An isoleucine sits at the middle of this site, partway along a helix in a stress responsive protein from Planctomycetota. Glutamines and small alanines surround it, and beyond the helix a loop bearing a tryptophan leads into a strand. A series of nanobody variants was ranked against this surface.

Target sequence: MLSHAVYFTMKDKGSIKSLIESCRTHLTNHPGVLSFAVGTCASEYDRQVNDRDFDVALEIIFESHAAHDTYQTSDRHQQFIADNAEKWAQVRVFDVDVDTLERN

Starting nanobody: QLQLVESGGGLVQAGGSLRLSCTASGSYIFAGWFRQGPGKEREFVAYIFLDTGSAFYADSVKGRFTISRDNAKNTLYLQMNSLKSEDTAVYYCAALEASRGPSRIVWGKGTRVTVSS

Modelled complex:
Amino acid sequence: MLSHAVYFTMKDKGSIKSLIESCRTHLTNHPGVLSFAVGTCASEYDRQVNDRDFDVALEIIFESHAAHDTYQTSDRHQQFIADNAEKWAQVRVFDVDVDTLERN
Amino acid sequence: QLQLVESGGGLVQAGGSLRLSCTASGSYIFAGWFRQGPGKEREFVAYIFLDTGSAFYADSVKGRFTISRDNAKNTLYLQMNSLKSEDTAVYYCAALEASRGPSRIVWGKGTRVTVSS
């Protein structure tokens, strides 16, 4: 089980909404996805420990590394990159081997 | 820091061919080509993932353009065949820099391609 988290800083903040829509269009409904979330920085949480240096966060949990690898090479994922990479100032990627997942 | 240097632009007649090159000074995750025609916005042309070798093309260039890489020279190529006047543009190499921290898109200065009728 793999958690794949991507944090985008946009060159132009006016592009935040279009990036989120592009994520919905191209990055949803992939095989082997257990959880899909996309959103913006919740800036009301402003403790010193909060890292607020991003505009859009994409957080996906895949059932396996194979499901993640299939997603990464898919035509829809490649179209997402082609449409949006020019808009990114910065990207941070965090891949986690998930030890524990609790659903309530 | 990653630097990208394009070459191979020039004047060519419609129906002709041209090969663009982009030499990288460092490591990247994927790289590709974008172009900006006169009075137009920059548009995607093609890119390639280093890990898989997978290539992806804009519909307007499929079947005419081929992206490839020479790993030994750290050089990206764009073979452009069956050129049309609509392909006239400044062509930019772009790459996502391979970094253990934040990764940035790095751009070359561009190389001009002019397709005459």

In the starting design, the binder's Phe30, Tyr47 and Phe49 gathered around that isoleucine, the target's Ile81. The binder's Phe44, Phe56, Ile105 and Trp107 covered other parts of the helix, while its Pro102 and Ser103 met the strand.

Every effect described here rests on a model's assessment of a predicted interface, so structures and outcomes alike were computed rather than measured. Each round made one replacement in the running best.

## Round 1: F49W

With F49W, the nanobody was more likely to bind, by the model. The binder's Phe49 had rested against Gln78 and Ile81 on the target helix. Tryptophan kept the Ile81 contact and made a hydrogen bond to Gln78, and the binder's Tyr47 gained one to the same glutamine. An indole ring offers both a broad nonpolar face and an NH donor, which probably suited this mixed patch. Trp49 was carried forward.

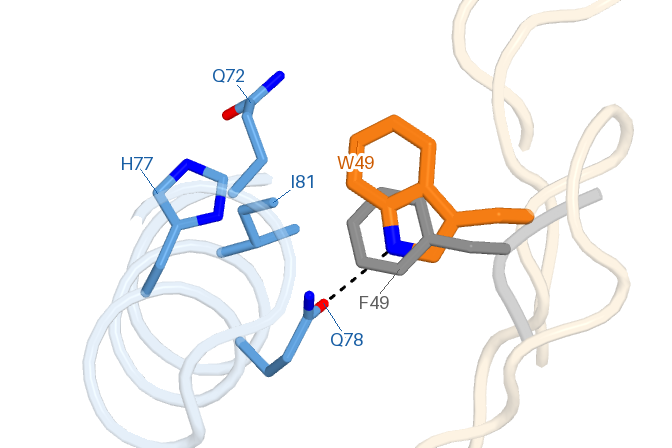
F49W beside target Gln78 and Ile81, with the old side chain in gray, the new one in orange and the target's residues in blue. The close-ups each come from a single predicted structure, whose polar contacts are dashed; only those that persist from model to model count as bonds in the text.

## Round 2: P102Y

The model judged P102Y far less likely to bind. The binder's Pro102 had lain against Gln90 and Arg92 on the target strand, but with tyrosine the complex could not be placed reliably. Losing proline's restraint on the loop may have mattered in this background, though there were no dependable new contacts to confirm it. Proline stayed.

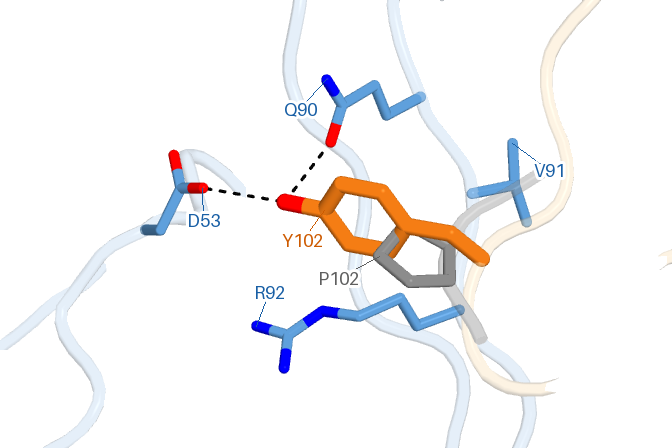
P102Y with target Asp53, Gln90, Val91 and Arg92.

## Round 3: W49E

W49E made predicted binding far less likely. The binder's tryptophan had bridged target Gln78 and Ile81, whereas glutamate gave no trustworthy arrangement of the two chains. A plausible reason is that it removed the ring and put a charge, costly to shield from water, next to a nonpolar side chain. The running best kept Trp49.

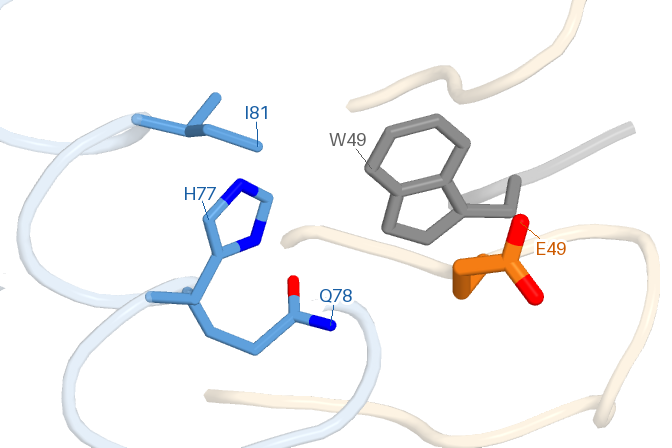
W49E near target His77, Gln78 and Ile81.

## Round 4: Y47L

Y47L gave a design that the model found more likely to bind. The binder's Tyr47 had touched target Gln78, Ile81 and Ala82, with hydrogen bonds to Gln78 and its backbone. Leucine touched only Ile81, so the contacts alone did not explain the gain. Perhaps the smaller side chain let its neighbors settle more comfortably against the helix. Leu47 joined Trp49 in the running best.

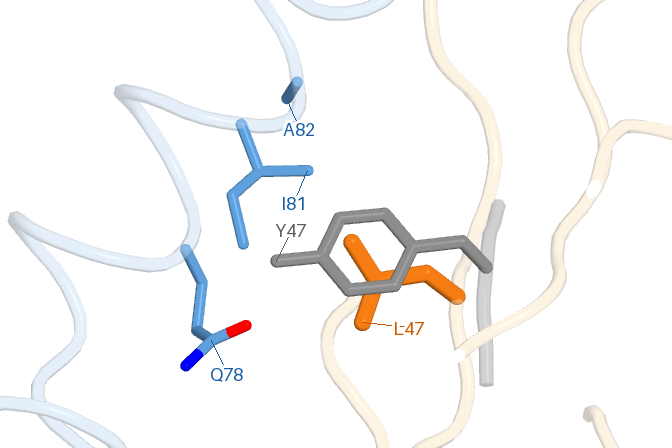
Y47L alongside target Gln78, Ile81 and Ala82.

## Round 5: I105L

After I105L, the design was about as likely to bind as before, by the model. The binder's Ile105 had reached both Ala85 on the target helix and Trp88 in the following loop. Leucine, equal in size but branched differently, kept only Ala85. Losing the Trp88 contact apparently cost little here, and the running best retained isoleucine.

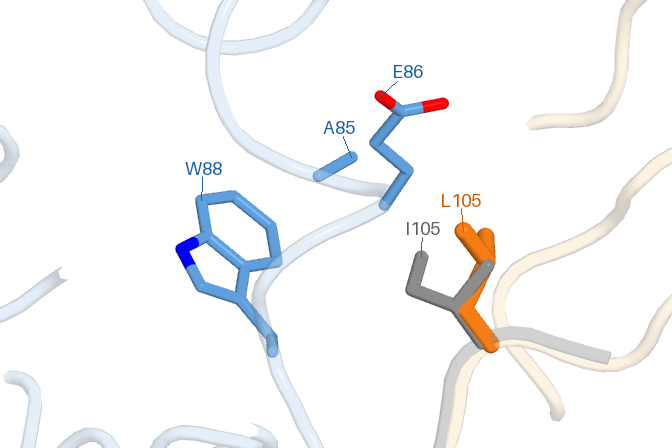
I105L with target Ala85, Glu86 and Trp88.

## Round 6: W49L

By the model, W49L left the nanobody far less likely to bind. In the running best, Trp49 now spread over target His77, Gln78 and Ile81 and still formed its hydrogen bond to Gln78. Leucine met only Gln78, and the binder's Leu96 also lost touch with target Val91. Nonpolar character alone seemed insufficient without the reach of a ring. The replacement was dropped.

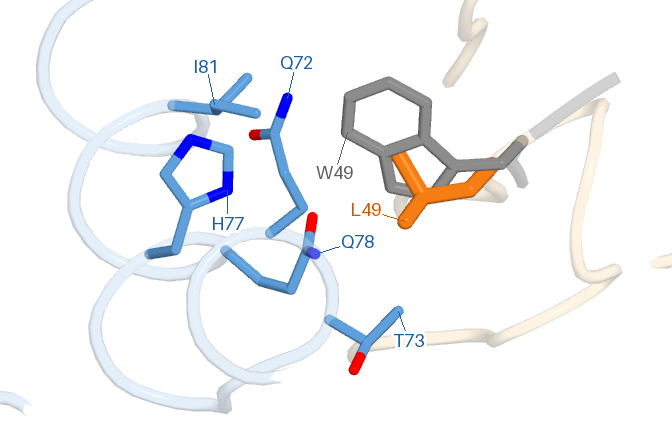
W49L among target Gln72, Thr73, His77, Gln78 and Ile81.

## Round 7: I105M

I105M raised the modelled likelihood of binding. Methionine lay against target Ala85 and Trp88, just as isoleucine had, so no new partner accounted for the change. Its longer, unbranched side chain may have fitted more easily where the helix gives way to the loop. Met105 was kept, along with Leu47 and Trp49.

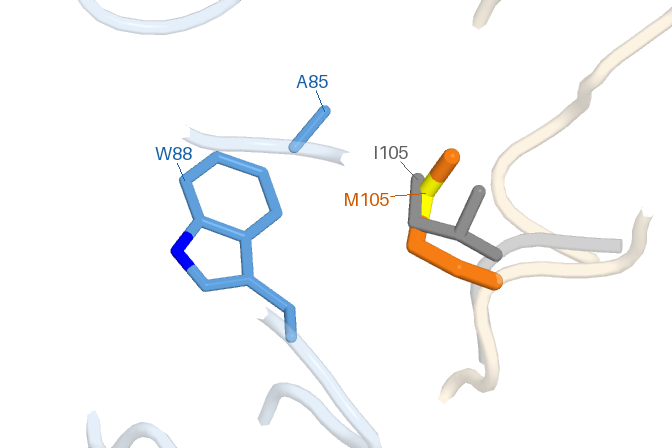
I105M next to target Ala85 and Trp88.

## Round 8: F30H

The F30H variant was far less likely to bind, according to the model. The binder's Phe30 had leaned on target Ile81, and with histidine the prediction no longer settled on a reliable complex. Histidine is aromatic too, but its smaller, more polar ring was probably a poor partner for a pure hydrocarbon side chain. Phe30 remained.

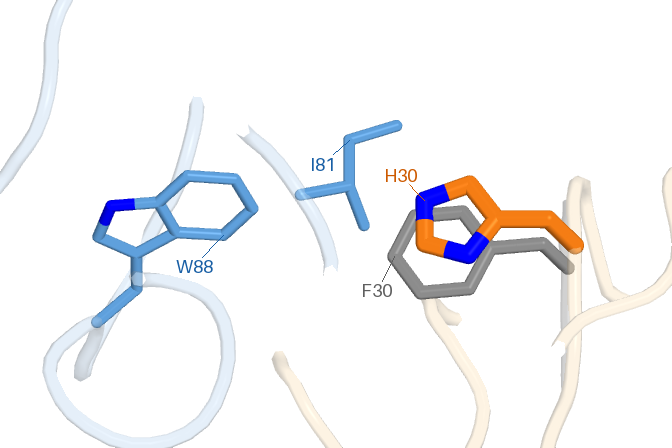
F30H with target Ile81 and Trp88.

## Round 9: M105R

With M105R, binding became far less likely in the prediction. The binder's methionine had covered target Ala85 and Trp88, while arginine left the docking uncertain. Both side chains are long and flexible, which suggests that the trouble lay in bringing a bulky, charged tip to a nonpolar patch. The running best held on to Met105.

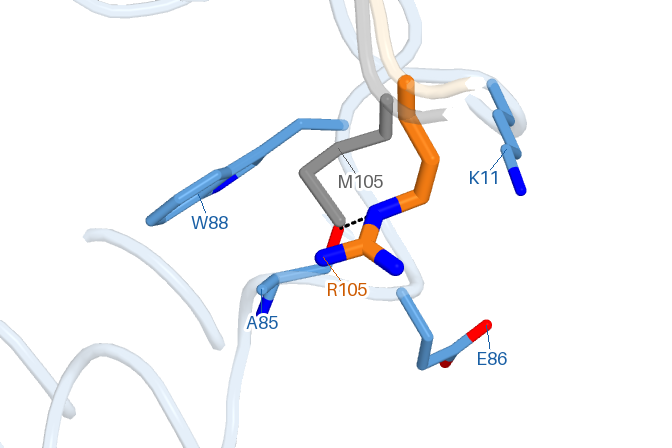
M105R near target Lys11, Ala85, Glu86 and Trp88.

## Round 10: P102Y

P102Y, this time in a design carrying Y47L + I105M, left the modelled likelihood of binding about the same. Tyrosine preserved proline's contacts with target Gln90 and Arg92 and reached target Asp53, touching it and forming a hydrogen bond. The binder's Met105 also gained a backbone hydrogen bond with target Ala89.

These additions brought no clear advantage, so Pro102 stayed. Still, the replacement that had been so damaging in round 2 was now tolerated, perhaps because the rest of the interface had become more secure.

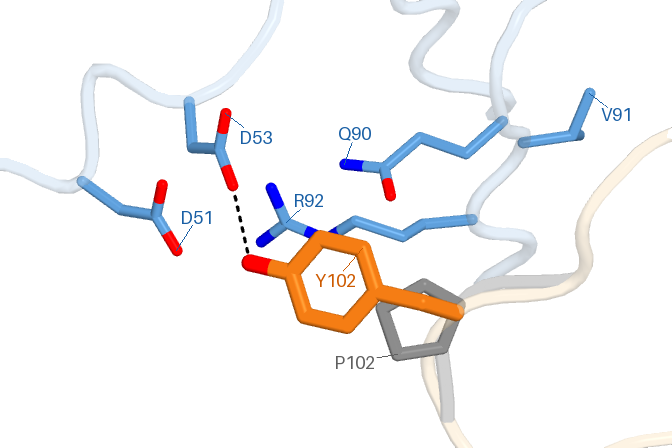
P102Y among target Asp51, Asp53, Gln90 and Arg92.

## Round 11: L96T

The model rated L96T far less likely to bind. The binder's Leu96 had touched Val91 on the target strand, but the shorter, more polar threonine found no lasting partner. Elsewhere, the binder's Leu47, Trp49 and Met105 lost their respective contacts with target Ile81, His77 and Trp88. A new salt bridge from binder Arg42 to target Glu86 did not compensate. Leu96, which may have helped seat the whole interface, was retained.

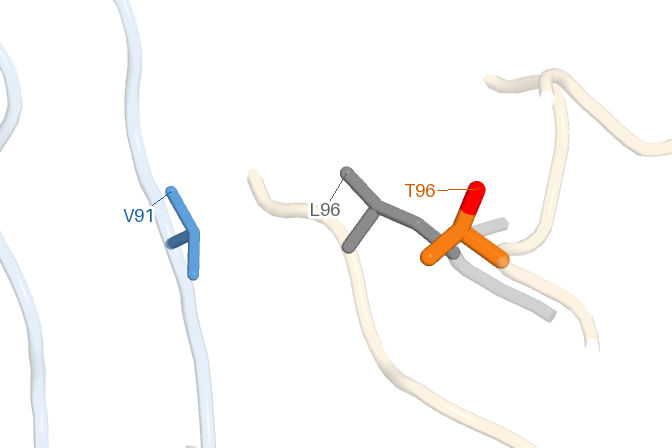
L96T beside target Val91.

## Round 12: S103K

S103K made the design less likely to bind, by the model. Lysine kept the backbone hydrogen bond that serine had shared with target Val91. The losses came farther away, where binder Trp49 parted from target His77 and binder Met105 from target Trp88. The long, charged side chain may have shifted how the nanobody sat. Serine stayed.

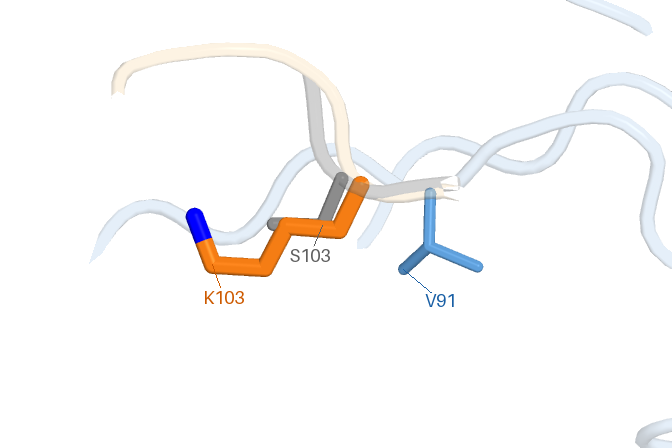
S103K with target Val91.

## Round 13: W49S

Predicted binding was less likely with W49S. Serine made no consistent contact where tryptophan had spanned target His77, Gln78 and Ile81. Meanwhile, the binder's Phe30 picked up target Trp88, and the binder's Thr52 met target Thr73. That adjustment might explain why serine cost less than leucine or glutamate had, but it did not make up for the ring. Trp49 was kept.

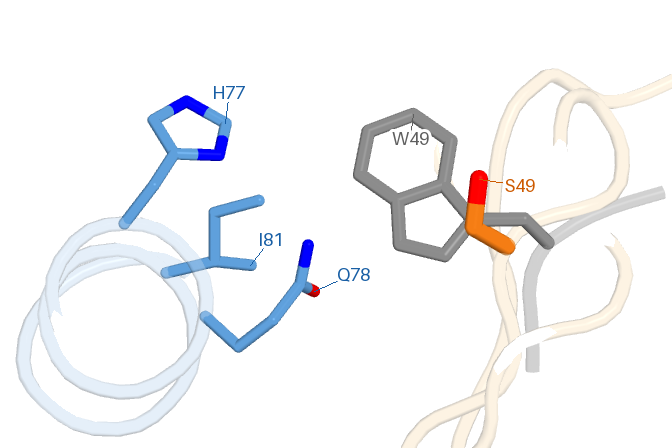
W49S alongside target His77, Gln78 and Ile81.

## Round 14: F30W

The nanobody carrying F30W was more likely to bind, in the model's estimate. In the running best, Phe30 had touched only target Ile81, and tryptophan extended that coverage to Ala85, one helical turn along. The backbone of binder Met105 also formed a hydrogen bond with that of target Ala89. Together with the histidine result, this suggested a preference for a broad, mostly nonpolar ring. Trp30 entered the running best.

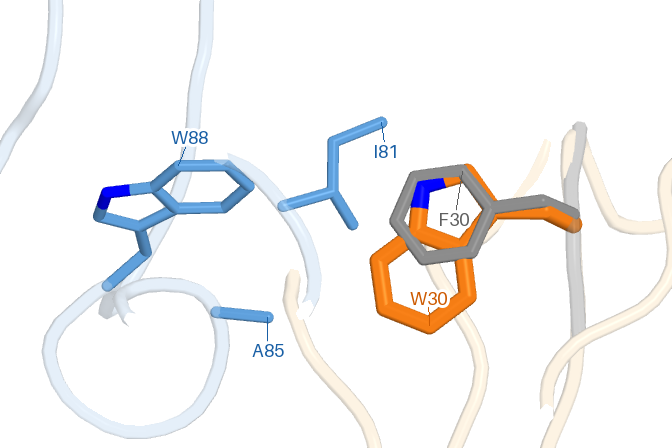
F30W near target Ile81, Ala85 and Trp88.

## Round 15: S103T

S103T left the design far less likely to bind, by the model. Threonine maintained the backbone pairing with target Val91 and added another hydrogen bond to that residue's backbone, yet the link between binder Met105 and target Ala89 disappeared. Threonine branches close to the main chain and may have disturbed the loop, although the contacts only partly explained so large a drop. Ser103 remained.

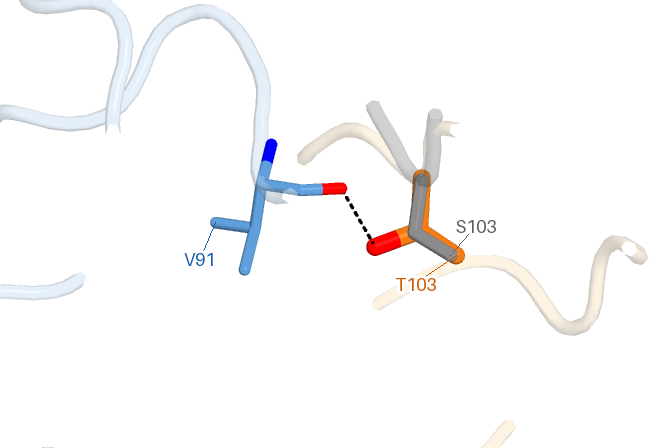
S103T next to target Val91.

## Round 16: L96F

L96F lowered the computed likelihood of binding. Phenylalanine still touched target Val91, and the binder's Arg104 gained contact and a hydrogen bond with target Gln90. However, binder Met105 lost both its contact with target Trp88 and its backbone bond to target Ala89. Where threonine had seemed too small or polar, phenylalanine was perhaps bulky enough to displace the loop. Leucine stayed.

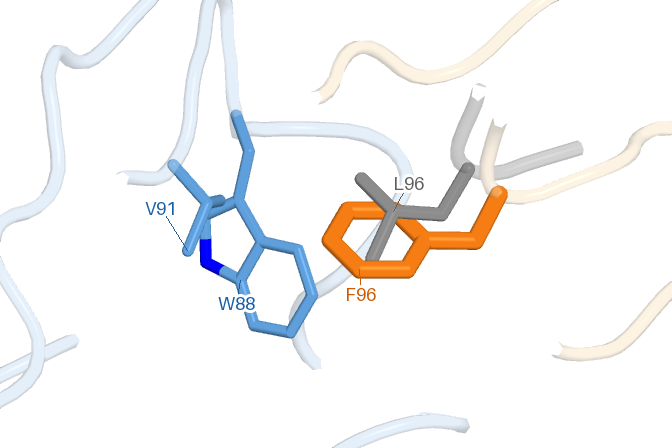
L96F with target Trp88 and Val91.

## Round 17: M105F

With M105F, the model found the nanobody far less likely to bind. Phenylalanine lay against target Ala85 and Glu86, giving up methionine's contact with Trp88 and its backbone bond to Ala89. The binder's Leu96 also came away from target Val91. A rigid ring apparently could not fit where the aliphatic side chains had. Met105 was retained.

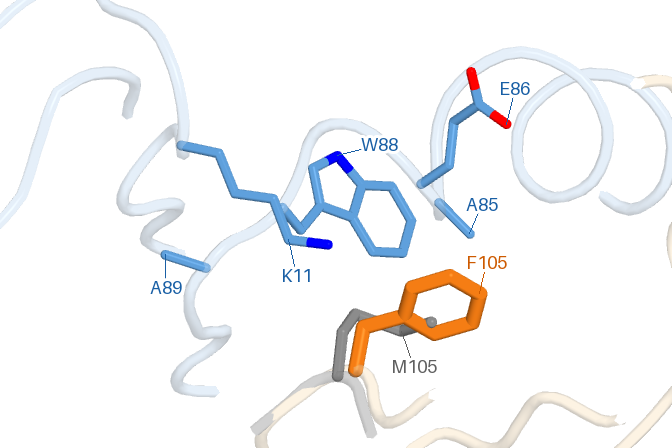
M105F among target Ala85, Glu86, Trp88 and Ala89.

## The design and the site

The best design overall came from round 14 and carried F30W + Y47L + F49W + I105M. By the model, it was far more likely to bind than the start, and its interface was predicted with confidence.

Final nanobody: QLQLVESGGGLVQAGGSLRLSCTASGSYIWAGWFRQGPGKEREFVALIWLDTGSAFYADSVKGRFTISRDNAKNTLYLQMNSLKSEDTAVYYCAALEASRGPSRMVWGKGTRVTVSS

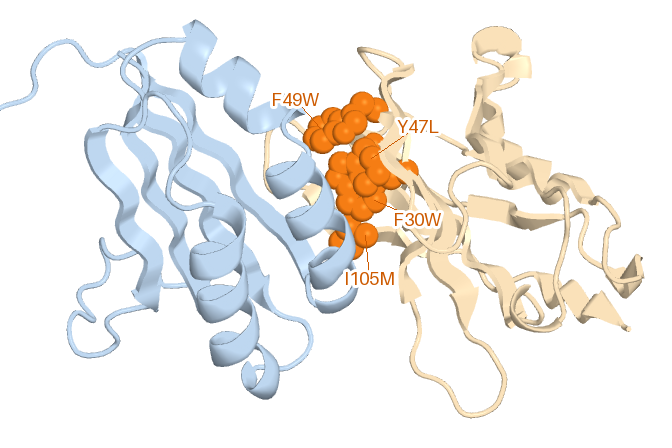
The whole final complex, with the target in pale blue, the binder in pale orange and the side chains that differ from the start as orange spheres.

On the target helix, the predictions favored nonpolar cover around Ile81. Tryptophan did best at binder position 30, where it also reached target Ala85, and at position 49, where it formed a hydrogen bond to target Gln78. Between the options tried at binder position 47, leucine outranked tyrosine. The binder's Phe44, Phe56 and Trp107 also touched the helix, but were never varied.

Toward the target's loop and strand, the predictions favored a flexible methionine at binder position 105, against target Ala85 and Trp88, and a medium-sized leucine at binder position 96, against target Val91. A small serine suited binder position 103, whose backbone paired with the strand. Proline was the safer choice at binder position 102, where tolerance of tyrosine depended on the background.

The binder changes to avoid, by the model, were smaller or more polar side chains at 30 and 49, a charge or an aromatic ring at 105, threonine or phenylalanine at 96, and lysine or threonine at 103. An extra hydrogen bond or salt bridge was no guarantee of improvement, and the predictions generally favored side chains that let the nanobody lie against helix, loop and strand together.